Designing a minibinder against a TetR family transcriptional regulator from Pseudomonadota

Target sequence: MDAMQKRQVSARTLRQSLAKKNSETTDKGLERARAILDAARDIFASEGFAALSMRSVAARVGVSLSTVQHYYRSKEALLEALLVYTLESYQAAIDRITGEMAGASRLEQFAAAVDVLIDVIRAPLTRGVFVEIWALANRHAYAARIVKDMQNRERRTLYRLIRGLNEAISDKEYEQRAALIAAQLEGVMMRVALRGVHPAEAQRLAAAARQSFIRLATEP

Starting binder sequence: MKEKEIRELKAAASALEQVIAALDELADTADDGDQEAIYEIIIEVRFVLAVIRAKIKKLERRQ

The two are predicted to dock like this:
């Protein structure tokens, strides 16, 4: 995920955090809340849920435990916030690339968004977050709810990008195609997350996925 | 003069596509930390490329 999109998404997510705890907090408060979420996401993605704690996040950021607790009251609240933060950063990247292409056709905008999404799912941070949350969701109802919400958001974003690209395809059919594209993105991510996957194999799968997404968006 | 500008912008877009390809290849052999940074750079280059392509289309319509 790119750093500029992190700043845009961070502001929205951080405003929600600050409104919860202290709506009068300045830019320094926003910066600290973002640093806490970044650290939490890094620990979650690279070391897993068991390593994620209010104390481990505080140590990583260089602040007191009570400072972290000021922004996030529990490990579960922190987990939900970091996952929303992550999803909003993907949404911001899609919004930015399509916005920079406002004069281009919707198909061109979709293709550019697909290129960004494929880069995102190949990044170690993204795959670490998704592998870890899927494992947690298998055992815990609250994590399963978060995953379901994330999947619904992704599906809605893809639907918005593809609906109407082919007038012969109904909106209901496009909902199903958006779900299939989302599922293929997750499948590609899981395949490239495996240690020892050859770079050429990962590249071929990514290229095939790109073509599949374009066909799903445009062909009857 | 617009024709020269269009040609130069197309050349810049082609160069950026080559940069993306080279960075993608580099990412294939990088450790996780370097991979993350490389993908962040690739995405930023895609944003720049999008801006350039939009300018090209705008100039072509005014031709």
């Amino acid at each position: 995920m790119d750093a500029m999109q992190k700043r845009q998404v961070s502001a929205r997510t951080l405003r929600q955090s600050l409104a919860k705890k202290n709506s009068e907090t300045t830019d320094k408060g926003l910066e600290r809340a973002r640093a806490i979420l970044d650290a939490a996401r890094d620990i979650f993605a690279s070391e897993g849920f068991a390593a994620l704690s209010m104390r481990s996040v505080a140590a990583r950021v260089g602040v007191s435990l009570s400072t972290v607790q000021h922004y996030y009251r529990s490990k579960e609240a922190l987990l939900e916030a970091l996952l929303v933060y992550t999803l909003e950063s993907y949404q911001a990247a899609i919004d930015r690339i399509t916005g920079e292409m406002a004069g281009a056709s919707r198909l061109e905008q979709f293709a550019a968004a697909v290129d960004v999404l494929i880069d995102v799912i190949r990044a170690p941070l993204t795959r670490g977050v998704f592998v870890e949350i899927w494992a947690l969701a298998n055992r815990h109802a609250y994590a399963a709810r978060i995953v379901k919400d994330m999947q619904n958001r992704e599906r809605r974003t893809l639907y918005r990008l593809i609906r109407g690209l082919n007038e012969a395809i109904s909106d209901k059919e496009y909902e199903q195609r958006a779900a299939l594209i989302a599922a293929q993105l997750e499948g590609v991510m899981m395949r490239v997350a495996l240690r020892g996957v050859h770079p050429a194999e990962a590249q071929r799968l990514a290229a095939a996925a790109r073509q599949s997404f374009i066909r799903l968006a445009t062909e009857p | 003069m617009k024709e020269k500008e269009i040609r130069e912008l197309k050349a810049a877009a082609s160069a950026l596509e080559q940069v993306i390809a080279a960075l993608d290849e580099l990412a294939d052999t990088a450790d996780d930390g370097d991979q993350e940074a490389i993908y962040e750079i690739i995405i930023e280059v895609r944003f720049v490329l999008a801006v350039i392509r939009a300018k090209i289309k705008k100039l072509e319509r005014r031709q």

Every structure and every change in binding described here is computed, not measured.

1. Q: True or false: Ile43Asn and Arg61Ser, in the binder's second helix, would cost it some binding. A: True, a great deal is predicted to be lost, and the starting design remains the baseline. Ile43 rests against target Asp119, while Arg61 only grazes target Gly103. The variant cannot be placed reliably on the target. Losing a hydrophobic side chain at 43 is a plausible cause, but the mutations are not tested separately.

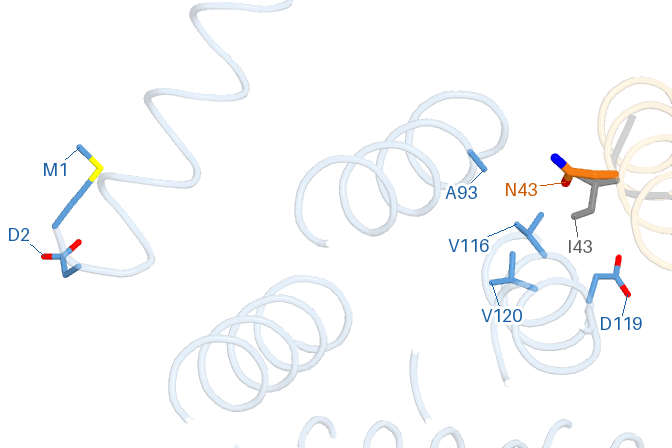
Ile43Asn, with the old side chain in gray, the new one in orange, and target residues including Val116 and Asp119 in blue. Throughout, dashed lines are the polar contacts of just the one model drawn; the discussion ignores those that don't recur across predictions.

2. Q: Do Gln35Ala and Val51Gln, in the second helix, make the association with the target less stable? A: No, it is predicted to become more stable, and both mutations enter the baseline. Ala35 lies against target Pro124 as the glutamine does. Gln51 keeps valine's contact with target Glu100 and adds a hydrogen bond to it, which valine's side chain cannot make. That bond may explain the gain, though either mutation could contribute.

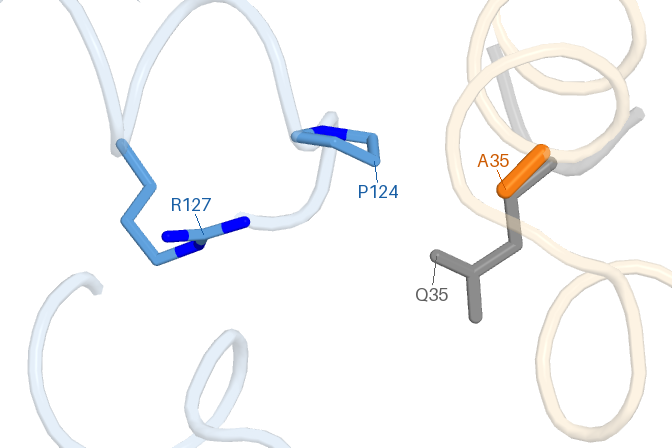
Gln35Ala beside target Pro124 and Arg127.

3. Q: Does the binder bind better with Glu36Gln in the second helix? A: Yes, predicted binding is better, and this variant becomes the baseline. Both residues touch target Leu125 and hydrogen-bond to its backbone, but Gln36 also meets target Pro124. Farther along, binder Lys57 gains contact with target Ala104. A neutral amide probably suits the nonpolar proline and leucine better than a charged carboxylate does.

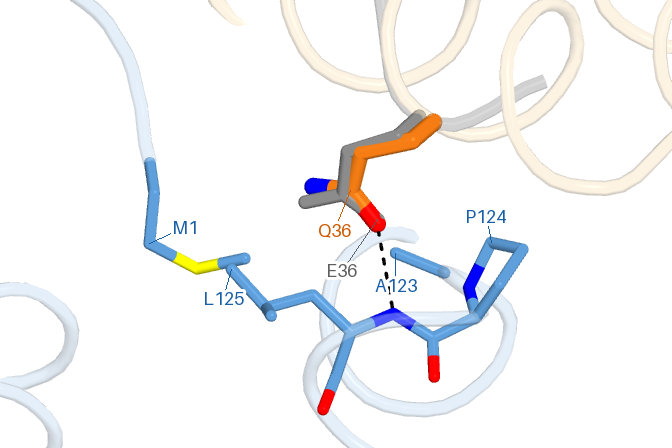
Glu36Gln with target Ala123, Pro124 and Leu125.

4. Q: Do Glu40Asp and Ala50Leu, in the second helix, strengthen the binder's hold? A: No, modelled binding gets much weaker, so the baseline stands. The shorter Asp40 loses contact with target Met1. Leu50 keeps target Met101 and reaches Ala112, but binder Arg46 loses its salt bridge to target Asp115. The extra bulk at 50 may displace the helix, although the loss at 40 could also matter.

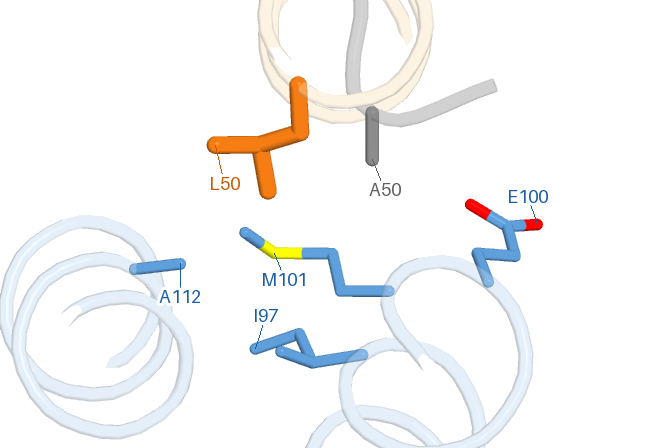
Ala50Leu among target Ile97, Glu100, Met101 and Ala112.

5. Q: True or false: Asp24Glu in the first helix and Phe47Tyr in the second would cost some binding. A: False; predicted binding is about the same, and the baseline is unchanged. Asp24 has a salt bridge to target Arg122 and a hydrogen bond to target Gln203, whereas Glu24 sits near the like charge of target Asp119. Tyr47 keeps target Arg96 and Ile97 but loses Ala93. These changes look unfavorable, so the contacts do not explain the even result.

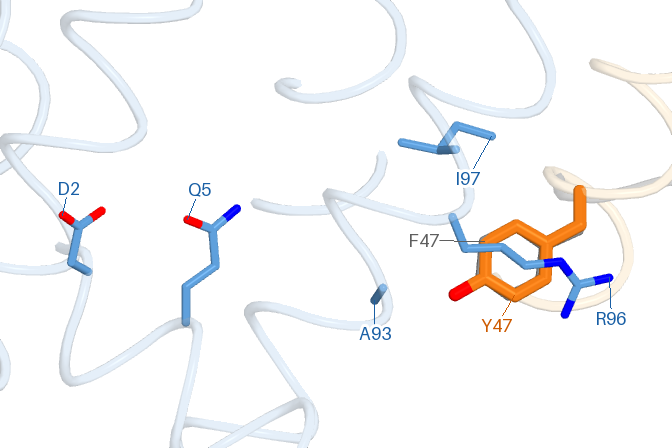
Phe47Tyr with target Ala93, Arg96 and Ile97.

6. Q: Does pairing Asp24Glu with Arg46Glu, in the second helix, make the association less stable? A: Yes, it is predicted to be far less stable, and neither mutation is kept. In the baseline, Arg46 forms salt bridges with target Asp115 and Asp119, and Asp24 with target Arg122. No dependable bound arrangement emerges for the variant. Since Asp24Glu is tolerated in variant 5, suspicion falls on the charge reversal at 46.

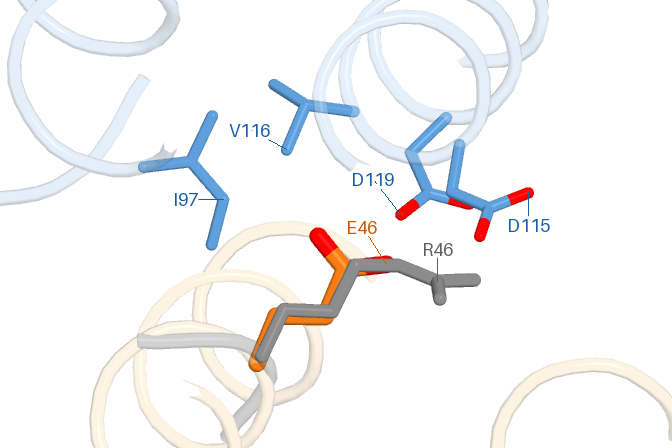
Arg46Glu laid onto the earlier design's pose, near target Asp115 and Asp119.

7. Q: Does the binder bind better with Gln36Met and Glu40Lys in the second helix? A: No, it is expected to bind far worse, and the baseline stays. Met36 touches target Ala123 and Leu125 but gives up Pro124 and the hydrogen bond to the Leu125 backbone. Lys40 reverses a charge and loses the contact with target Met1. Methionine's lack of an amide may matter, but either mutation could be responsible.

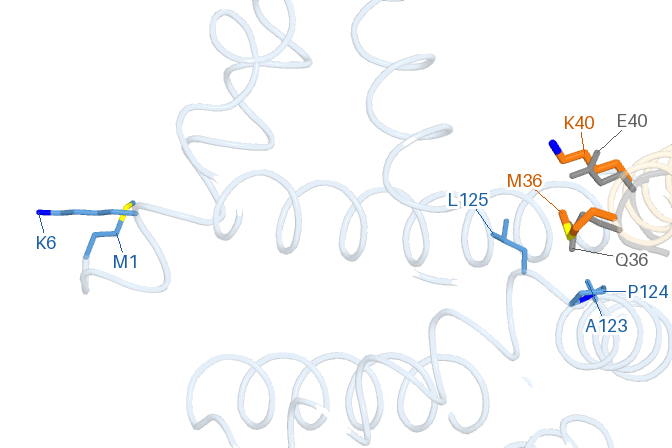
Gln36Met and Glu40Lys with target Met1, Lys6, Pro124 and Leu125.

8. Q: Does Arg46Glu alone strengthen the binder's hold? A: No, predicted binding gets far weaker, and the mutation is dropped. Arginine's salt bridges to target Asp115 and Asp119 give way to a complex that cannot be modelled with confidence. Glutamate would face two negative charges, probably turning attraction into repulsion. This mutation is enough to produce a loss like that of variant 6.

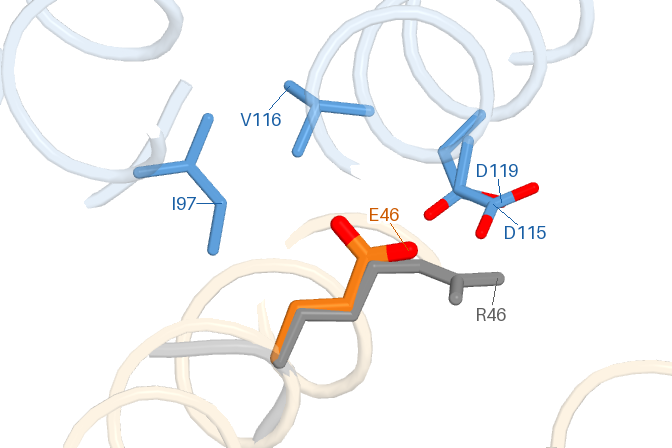
Arg46Glu overlaid on the earlier design's pose, with target Asp115, Val116 and Asp119.

9. Q: True or false: Glu25Arg in the first helix and Ile42Tyr in the second would cost some binding. A: True, the computed loss is large, and the baseline holds. Glu25 only brushes target Gln203, as Ile42 does target Asp119, yet the variant finds no reliable position on the target. Such light contacts do not explain the loss. The new charge or the larger ring might disturb the binder's own helices.

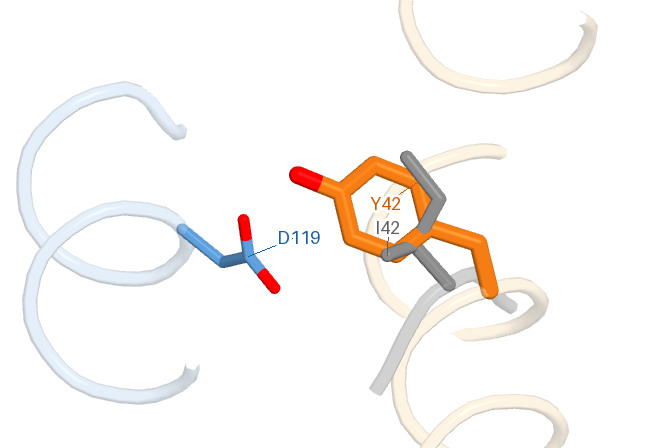
Ile42Tyr beside target Asp119.

10. Q: Do Glu3Arg in the first helix and Phe47Leu in the second make the association less stable? A: Yes, it is modelled as less stable, so neither is carried forward. Position 3 has no lasting target contact in either form. Leu47 keeps target Arg96 and Ile97 but trades Ala93 for Glu100. Tyr47 also loses Ala93 in variant 5 without an overall penalty, so the missing aromatic ring is the likelier cause, though Arg3 is not ruled out.

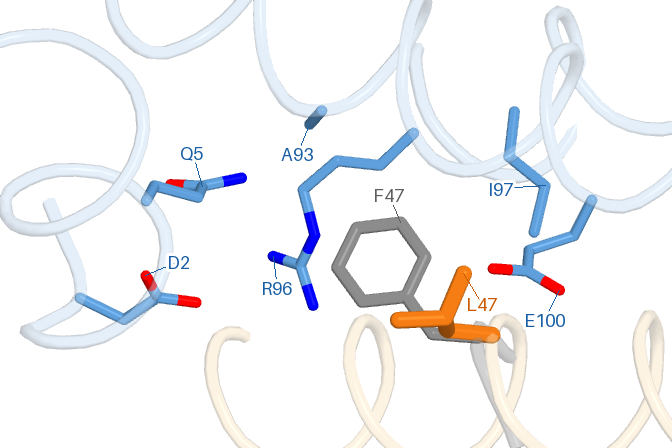
Phe47Leu with target Ala93, Arg96, Ile97 and Glu100.

11. Q: Does the binder bind better with Asp24Thr in the first helix and Ala54Gly in the second? A: Yes, it is predicted to bind better, and both join the baseline. Thr24 gives up the bonds to target Arg122 and Gln203 and only skims Arg122. Position 54 remains in marginal contact. Elsewhere, binder Ala50 gains target Ile97 and Glu100, and binder Arg53 gains target Met101. The second helix may settle closer to this patch, but neither mutation can be credited alone.

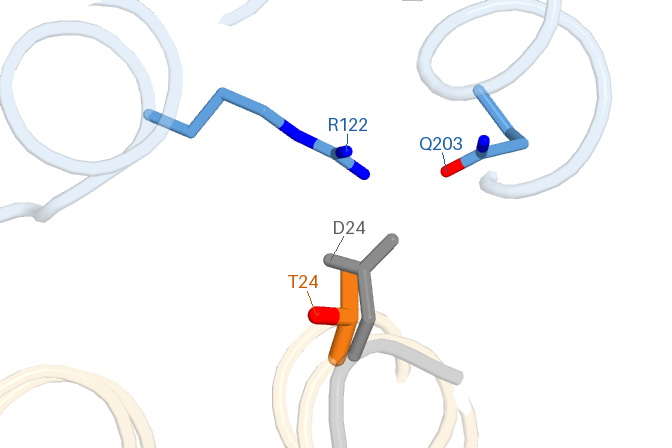
Asp24Thr near target Arg122 and Gln203.

12. Q: Do Phe47Leu and Ala50Leu together strengthen the binder's hold? A: No, computed binding gets much weaker, and the baseline is retained. Leu47 loses target Ala93, and Leu50 exchanges target Glu100 for Ala112. Binder Arg53 comes off target Met101, and binder Lys57 off target Gly103 and Ala104. As in variant 4, a larger residue at 50 may prop the helix away, here with the ring at 47 also missing.

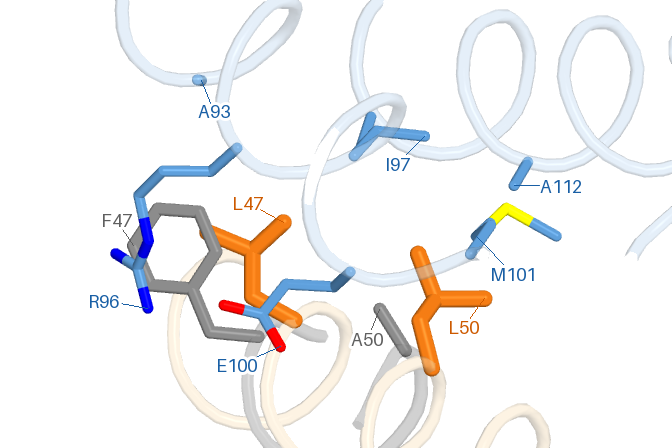
Ala50Leu and Phe47Leu among target Ala93, Ile97, Met101 and Ala112.

13. Q: True or false: Ile43Leu and Lys57Ala, in the second helix, would cost some binding. A: False; the binder is predicted to gain binding, and this variant becomes the baseline. Leu43 keeps isoleucine's contact with target Val116 and adds Ala93. Ala57 still lies against target Gly103 and Ala104, without lysine's salt bridge to target Glu108. Leucine's different branching may fit the nonpolar surface better, though its effect is not isolated.

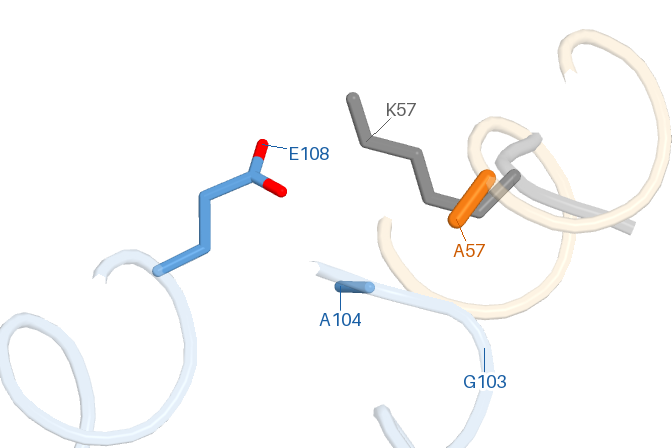
Lys57Ala with target Gly103, Ala104 and Glu108.

14. Q: Does Ala50Arg make the association less stable? A: Yes, predicted stability falls sharply, and alanine stays. Arg50 still touches target Ile97 and Met101 but loses Glu100. Binder Arg46, Gln51 and Arg53 also lose their packing against target Val116, Glu100 and Met101, respectively. A new salt bridge from binder Glu44 to target Arg96 evidently does not compensate. This single mutation supports the inference that position 50 has little room.

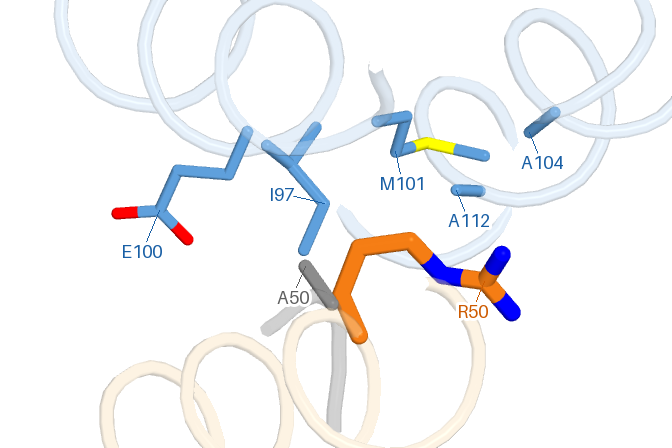
Ala50Arg among target Ile97, Glu100 and Met101.

15. Q: Does the binder bind better with Ala35Tyr and Leu43Tyr in the second helix? A: No, modelled binding is far worse, and both are discarded. Tyr35 extends from target Pro124 to Arg122 and Ala123. Tyr43 adds target Ile97 and a hydrogen bond to the backbone of target Ala93. However, binder Gln36, Arg46 and Phe47 lose their packing against target Leu125, Val116 and Ala93, respectively. One or both rings may win contacts at the expense of their neighbors' fit.

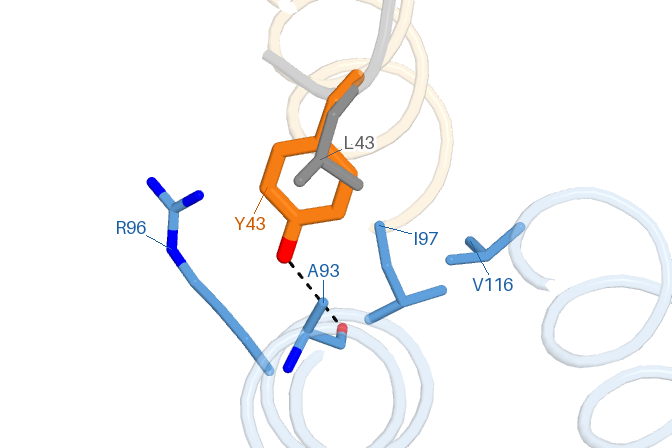
Leu43Tyr with target Ala93, Ile97 and Val116.

16. Q: Do Gln51Arg and Arg53Leu, in the second helix, strengthen the binder's hold? A: No, predicted binding stays roughly where it is, and the baseline is kept. Position 51 still meets target Glu100, with no salt bridge despite its new positive charge. Position 53 still meets target Met101, suggesting that leucine can stand in for the nonpolar stem of arginine.

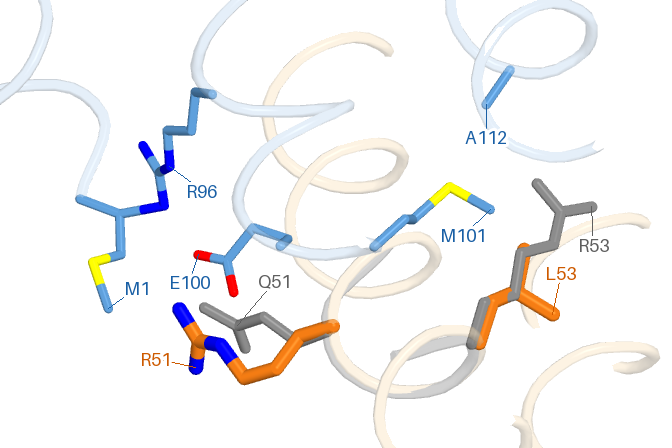
Gln51Arg and Arg53Leu near target Glu100 and Met101.

The best design overall is variant 13, which carries Asp24Thr, Gln35Ala, Glu36Gln, Ile43Leu, Val51Gln, Ala54Gly and Lys57Ala. It is predicted to bind far better than the starting design, and its interface is modelled with confidence.

Final binder sequence: MKEKEIRELKAAASALEQVIAALTELADTADDGDAQAIYEIILEVRFVLAQIRGKIAKLERRQ

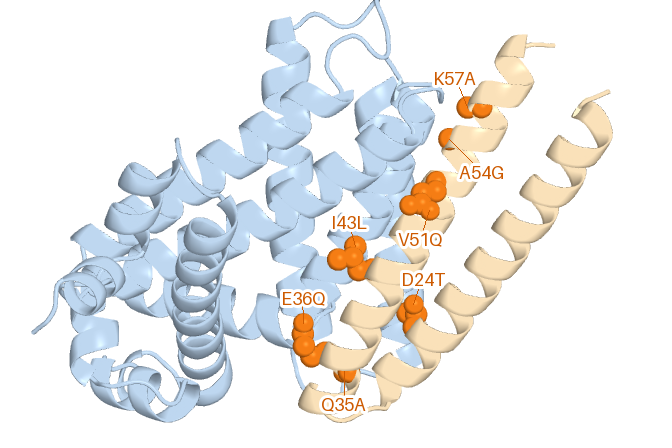
The whole final complex, with the target in pale blue, the binder in pale orange, and side chains that differ from the start as orange spheres.

The predictions favor an interface carried mainly by the binder's second helix. At its center they favor arginine at 46, facing target Asp115 and Asp119, and a medium-sized hydrophobic residue such as leucine at 43, against target Ala93 and Val116. An aromatic ring appears to suit 47, over target Arg96 and Ile97, and alanine suits 50, against target Ile97 and Met101. At 36, neutral glutamine is preferred to glutamate beside target Pro124 and Leu125. The evidence is most direct for 36, 46 and 50, where mutations are tested singly.

Around this center, the best design uses alanine at 35 and 57 and glutamine at 51, each adopted alongside another mutation. Binder Asp28 and Tyr39 engage target Arg122, and binder Asp32 pairs with target Arg127, though none of these is tested by mutation. The starting salt bridges from 24 and 57 appear dispensable.

The predictions argue against a negative charge at 46 and bulk at 50. Less directly, they disfavor asparagine or tyrosine at 43, leucine at 47, and the paired changes tried at 36 and 40 and at 25 and 42. They favor side chains that leave their neighbors seated on the target over larger ones that merely add contacts of their own.